Interviewer: The site on this response regulatory domain-containing protein sets a helix rich in lysine and arginine beside loops bearing acidic and aromatic side chains. How does a 93-residue minibinder meet such mixed chemistry?

The target sequence is: MSQNLLFFVDEGGFEDFTPLFIEQGFSVDFEDSQRKANKLAKKNTYQVLVAEFSHNPEFRDRVSNIESLLATLEGSSPQAKIVILYDEMNQPQLDQLKARYRMDATLKFPINKDLLCQFIV

The starting binder is: QIRRFRPLHSYPTPEARLENLEEEIADSAENVAQLIHDFLTDPEPNDEQDTEDFIQEVDNFSFMFSRGTYAYNRTLNDPNAPLSDEAERAERQ

Modelled complex:
């Protein structure tokens, strides 16, 4: 049975895990824009989100790069597994977001693919 | 994908800083252009949240562009200037 996975990559700079997700049986929607990812999340139901959390101190963010997406999925896909990929240097900012939103797994770069698969299946 | 970003304060010399700033300035401009194009050509209507997301994304890269430009010119004009993200952010305030 095909399951839907939303894969959001903001800054990038890491391996494209789309083939890995397809191999695990997912239908993958890939987006690299907050706006486009949110539009997909509003109209579709996802079983899994894999999202890059990023923090650039040079940005004047009013919210984190994934907060709108997480809030949208609470309504549209409340059962979705939430898997967040992040750089350890951003741990304090991620911890602030974790206090407000459910995250089923948070995985530090460099990503262990076996561990990633454990959390999306 | 290969990770493309480094924190500005991690560059040890003015020369390395200038090279990285040139790249970041150009990337910021490219991101803004792409965001505008995608927003204006999107066949699906954009609601209020979609518009706010777009504006935030544009603001982020526009700020990076402006900051990068100030830092670049400051480094050219005063190579002994402090190499600090916080000092440069304060100057932009």

Designer: It starts mainly with its first two helices and the loop between them, and each mutant is compared with the running best. All structures and binding changes here are computed by a model that predicts and assesses each interface, and none is measured.

Interviewer: What does R3L do?

Designer: Binder Arg3, in the opening loop, shares a backbone hydrogen bond with target Gly13. Predicted binding is essentially unchanged, so the start remains the running best. Leu3 finds no lasting contact, and binder Phe61 leaves target Phe59, suggesting that neither contact matters much.

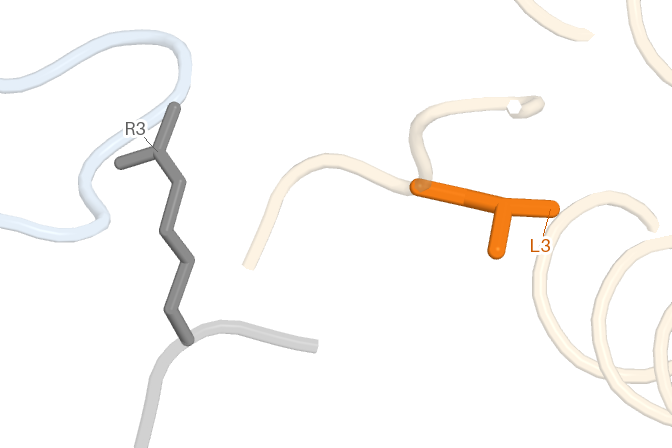
R3L is shown with the old side chain gray and the new one orange; target residues, blue in other close-ups, are too distant to draw. Only one of the repeated predictions is pictured each time, with dashes for its possible hydrogen bonds; the description keeps to bonds found in a majority of the models.

Interviewer: And N46Y, in the loop between those helices?

Designer: Binder Asn46 hydrogen-bonds to target Arg35 and Lys39. The mutant is predicted to bind more weakly. Its placement is uncertain, but I infer that a small polar side chain fits beside those basic residues better than a bulky one.

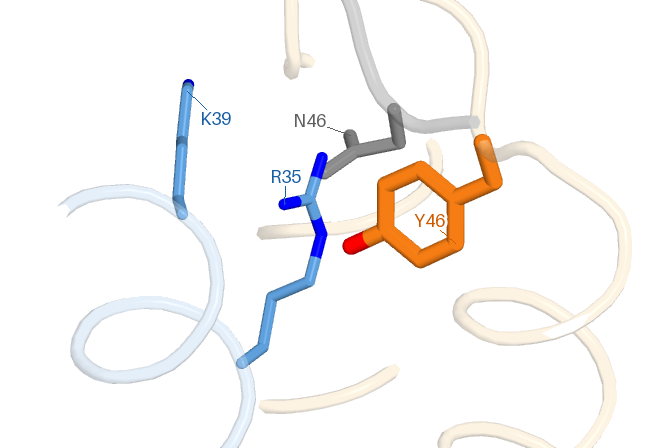
N46Y is shown with target Arg35 and Lys39.

Interviewer: What about D53L, on helix 2?

Designer: Binder Asp53 rests against target Arg35 and hydrogen-bonds to Asn38. Predicted binding is improved, making this the running best. Leu53 nestles against target Gln34, Arg35, Asn38 and Ser68, while binder Gln49 gains a hydrogen bond to target Lys42. Even polar residues have carbon-rich stretches, and leucine probably covers them without the cost of stripping water from a charge.

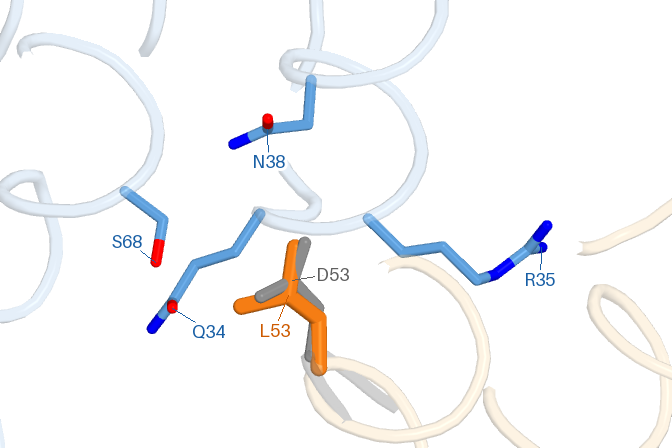
D53L appears among target Gln34, Arg35, Asn38 and Ser68.

Interviewer: How does R6Y fare on that background?

Designer: Binder Arg6, in the opening loop, has no consistent target partner. The swap reduces predicted binding. Tyr6 has no partner either, and binder Arg67 stops leaning on target Glu58. The local contacts do not explain the decline.

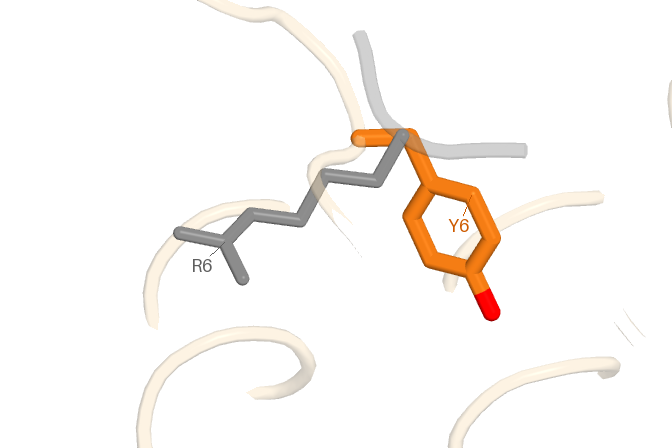
R6Y is shown with no target residue near enough to draw.

Interviewer: What happens with F39Q?

Designer: Binder Phe39, on helix 1, lies against target Arg35. Predicted binding is greatly reduced, and the model cannot place the mutant reliably. An aromatic face offers arginine both a broad surface and an attraction for its positive charge, which neutral glutamine probably cannot replace.

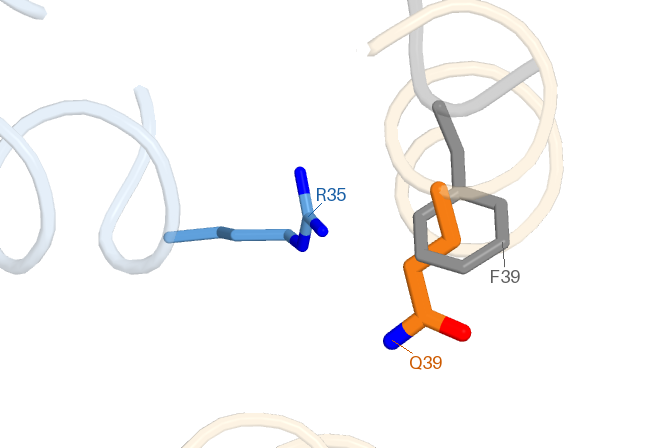
F39Q appears beside target Arg35.

Interviewer: E57K reverses a charge on helix 2. What follows?

Designer: Binder Glu57 hydrogen-bonds to target Ser33 and the backbone of Gln34, a residue it also rests against. This mutant is predicted to bind far more weakly. No dependable arrangement emerges. Glutamate can accept hydrogen bonds from the exposed backbone amides where a target helix begins, and lysine's inability to do so may explain the loss.

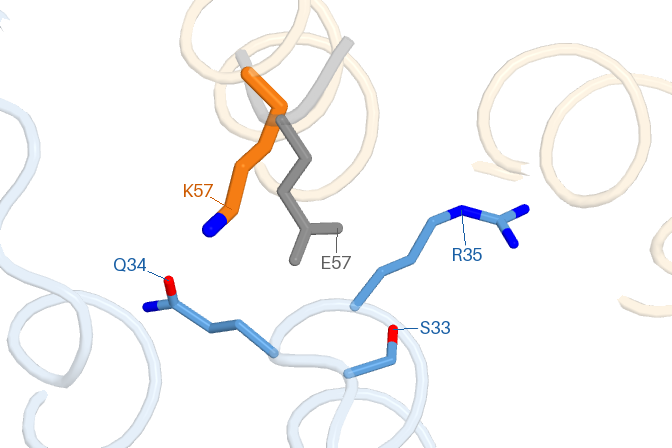
E57K is shown with target Ser33, Gln34 and Arg35.

Interviewer: And D38L, another aspartate changed to leucine?

Designer: Binder Asp38, on helix 1, touches target Lys36 and forms a salt bridge with it, while its backbone hydrogen-bonds to target Arg35. Predicted binding falls sharply. The new contacts are uncertain, but leucine cannot keep the salt bridge. Unlike the aspartate formerly at binder position 53, this one seems to be needed for its charge.

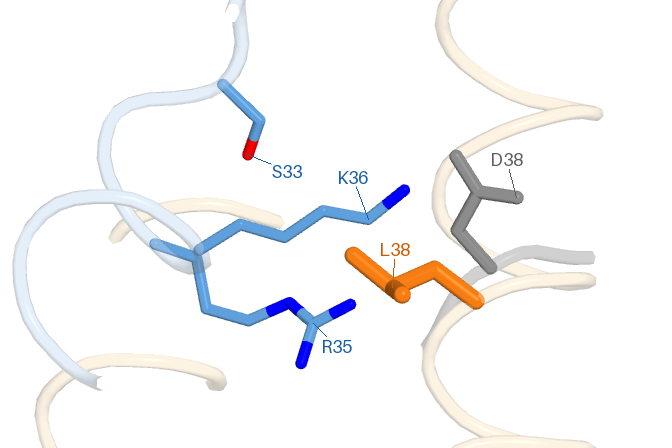
D38L is overlaid on the earlier pose, with target Ser33, Arg35 and Lys36.

Interviewer: What does N31K do on the same helix?

Designer: Binder Asn31 makes no persistent contact with the target. The mutant is predicted to bind more tightly, so N31K joins D53L in the running best. Lys31 forms a salt bridge with target Asp32 and hydrogen-bonds to its backbone. The longer, positive side chain apparently reaches an acidic patch that asparagine cannot, outweighing the loss of packing between binder Arg67 and target Glu58.

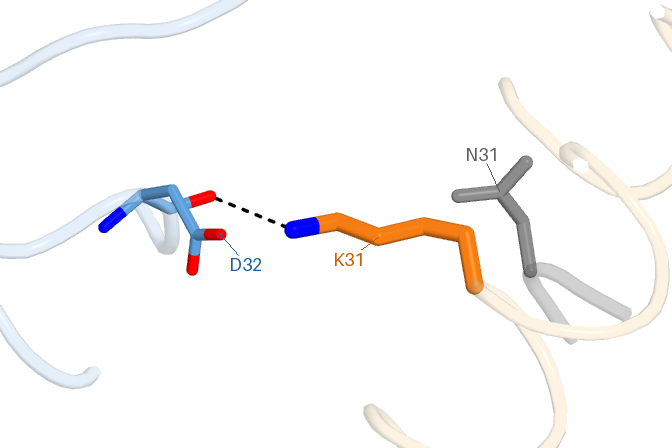
N31K appears beside target Asp32.

Interviewer: What about D38R?

Designer: Binder Asp38 still pairs with target Lys36 and bonds through its backbone to Arg35. Predicted binding is much reduced, with no trustworthy geometry for the complex. Arginine would put a positive charge beside two others. Since leucine also fares badly, the missing negative charge is the likeliest shared cause.

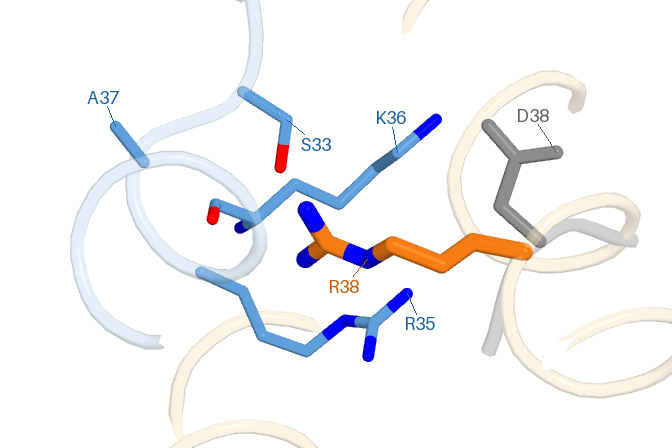
D38R is overlaid on the earlier pose, with target Ser33, Arg35, Lys36 and Ala37.

Interviewer: How does D47Y turn out?

Designer: Binder Asp47, in the connecting loop, forms a salt bridge with target Lys42. Far weaker binding is predicted. Where Tyr47 would sit is unclear, but exchanging a compact acid for a neutral ring plausibly removes one of the loop's anchors.

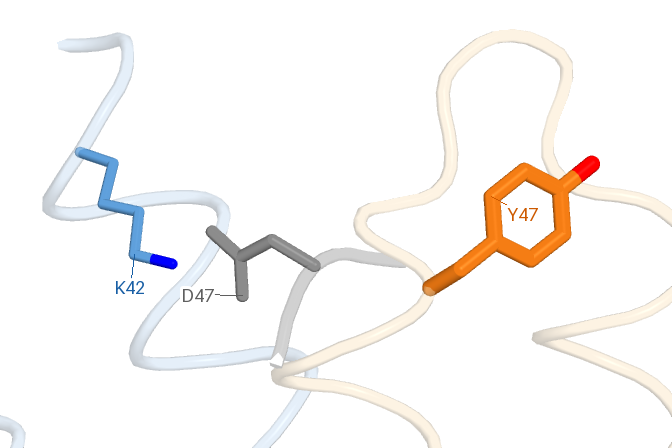
D47Y is overlaid on the earlier pose, with target Lys42.

Interviewer: And R3L again, now with Lys31 and Leu53 in the binder?

Designer: Here binder Arg3 only grazes target Glu11, Gly12 and Gly13. Predicted binding holds about level, and the swap is not kept. Leu3 makes a backbone hydrogen bond with target Gly13, which needs no particular side chain. Binder Phe61 gains contact with target Asp10, but binder Glu57 also nears that like charge, so the effects may cancel.

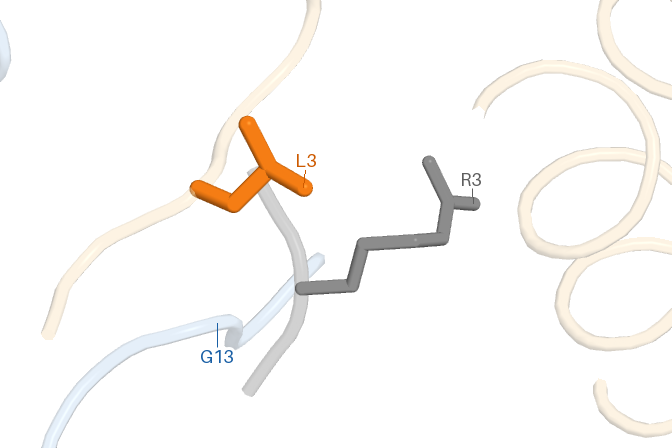
R3L is shown near target Gly13, with the old binder overlaid on the new pose.

Interviewer: What does tryptophan do in D47W?

Designer: It replaces the binder aspartate that pairs with target Lys42. Predicted binding drops steeply, and the model settles on no reliable placement. Both aromatics remove the charge and add bulk, so either effect could be responsible.

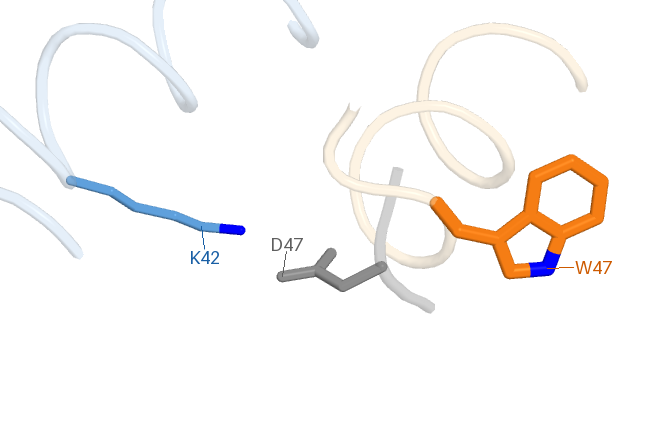
D47W is overlaid on the earlier pose, with target Lys42.

Interviewer: What about N60Y, on helix 2?

Designer: Binder Asn60 sits against target Phe59. Predicted binding is greatly improved, and the swap enters the running best. Tyr60 hydrogen-bonds to target Glu11 and fits against Glu11, Asn56, Phe59 and Arg62. Its ring probably fills space between the target's loops while its hydroxyl ties it down.

The surroundings shift too. Binder Pro7 meets target Met89, and binder Lys31 trades its salt bridge for a hydrogen bond to the backbone of target Asp10. The gain comes despite binder Asp38 nearing target Asp32, binder Ile2 leaving target Gly12, and binder Asp50 losing its salt bridge to target Lys42.

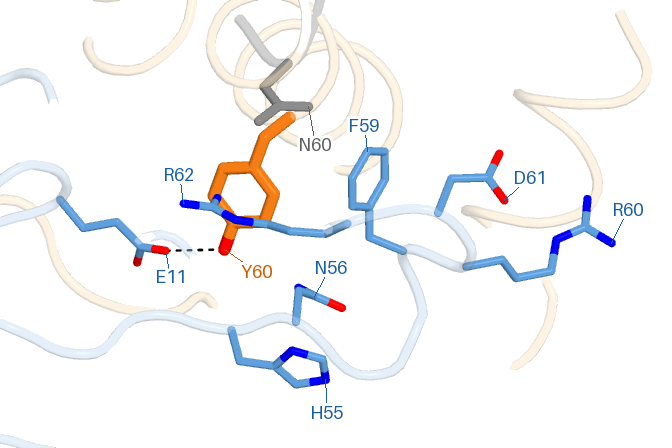
N60Y appears among target Glu11, His55, Asn56, Phe59, Arg60, Asp61 and Arg62.

Interviewer: How does F39E compare with that design?

Designer: The ring of binder Phe39 still lies against target Arg35. The mutant is predicted to bind more weakly, although Glu39 forms a salt bridge with that arginine. Among other shifts, binder Pro45 loses its backbone hydrogen bond to target Lys39, and binder Arg67 its salt bridge to target Glu58. Together with the glutamine result, this suggests that charge pairing only partly replaces the ring's packing.

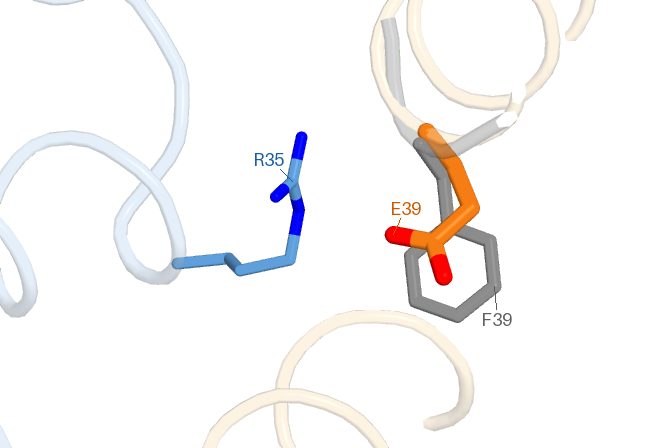
F39E appears beside target Arg35.

Interviewer: And N46R?

Designer: Binder Asn46 has its hydrogen bonds to target Arg35 and Lys39. Predicted binding is reduced. Arg46 finds no stable partner, and binder Asp47 loses its salt bridge to target Lys42, although binder Glu44 and Asp50 gain bridges to target Lys39 and Arg35, respectively. As with tyrosine, a large side chain seems unable to stand in for a compact hydrogen-bond acceptor.

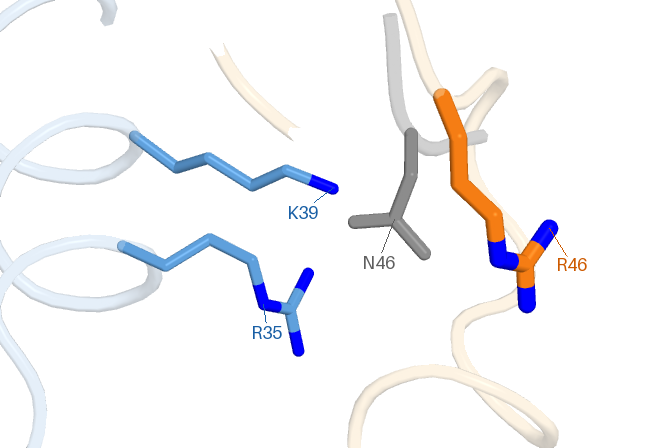
N46R is shown with target Arg35 and Lys39.

Interviewer: What does A87E do on helix 3?

Designer: Binder Ala87 has no regular contact with the target. Predicted binding is about unchanged, so alanine stays. Glu87 engages nothing either, which probably explains the indifference, though binder Tyr60 loses contact with target Arg62.

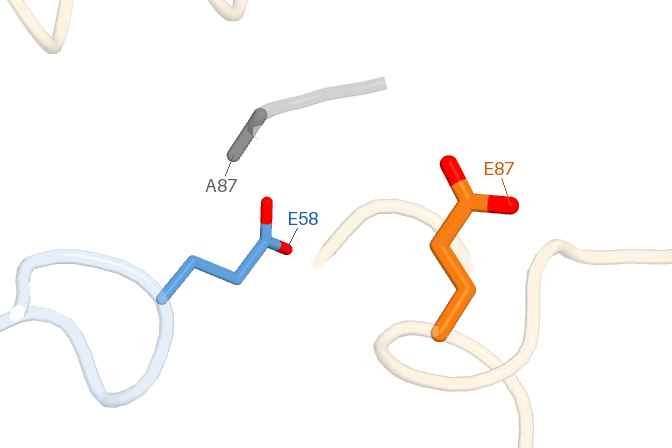
A87E is shown with target Glu58, with the old binder overlaid on the new pose.

Interviewer: And F61Y, which adds a hydroxyl?

Designer: Binder Phe61, on helix 2, rests on target Asp10 and Glu11. The swap leaves predicted binding much the same and is not carried forward. Tyr61 still touches Glu11, and hydrogen-bonds to both residues' backbones and the Asp10 side chain. Those bonds may only repay the cost of displacing water.

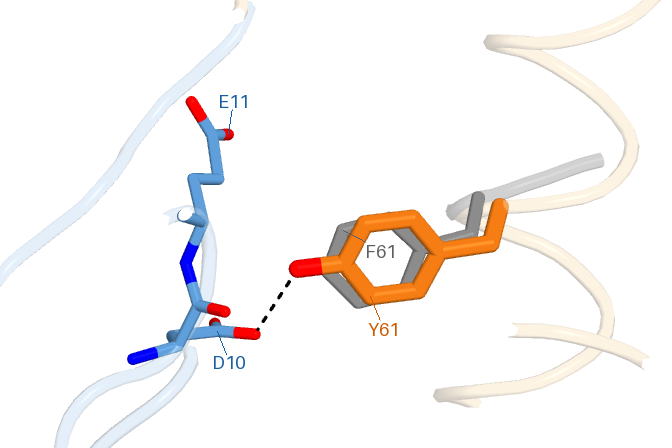
F61Y appears beside target Asp10 and Glu11.

Interviewer: Which design comes out best overall?

Designer: N31K+D53L+N60Y, which is predicted to bind far more tightly than the start, with a confidently modelled interface.

Its sequence is: QIRRFRPLHSYPTPEARLENLEEEIADSAEKVAQLIHDFLTDPEPNDEQDTELFIQEVDYFSFMFSRGTYAYNRTLNDPNAPLSDEAERAERQ

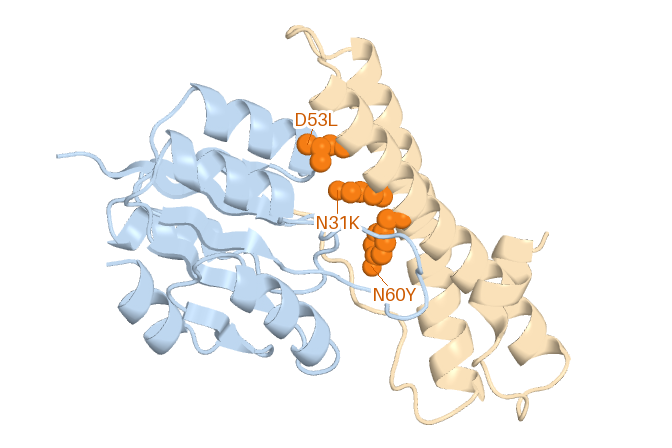
The whole final complex shows the target in pale blue and the binder in pale orange, with the side chains changed by N31K+D53L+N60Y as orange spheres.

Interviewer: So what does this target want from a binder?

Designer: Along the target's basic helix, the predictions favor compact acids and hydrogen-bond acceptors: binder Asp38 for target Lys36, Asp47 for Lys42, Asn46 for Arg35 and Lys39, and Glu57 for the backbone of Gln34. They also favor nonpolar cover around target Arg35, from a ring at binder position 39 and leucine at 53. Toward the target's loops, they favor lysine at binder position 31, reaching Asp10 and Asp32, and above all tyrosine at 60, spanning Glu11 and Phe59. Either phenylalanine or tyrosine serves at binder position 61.

The predictions argue against removing or reversing the binder's charges at 38, 47 and 57, enlarging Asn46, or exchanging Phe39 for a polar side chain. An added salt bridge or hydrogen bond appears to help only when it is worth more than what it displaces.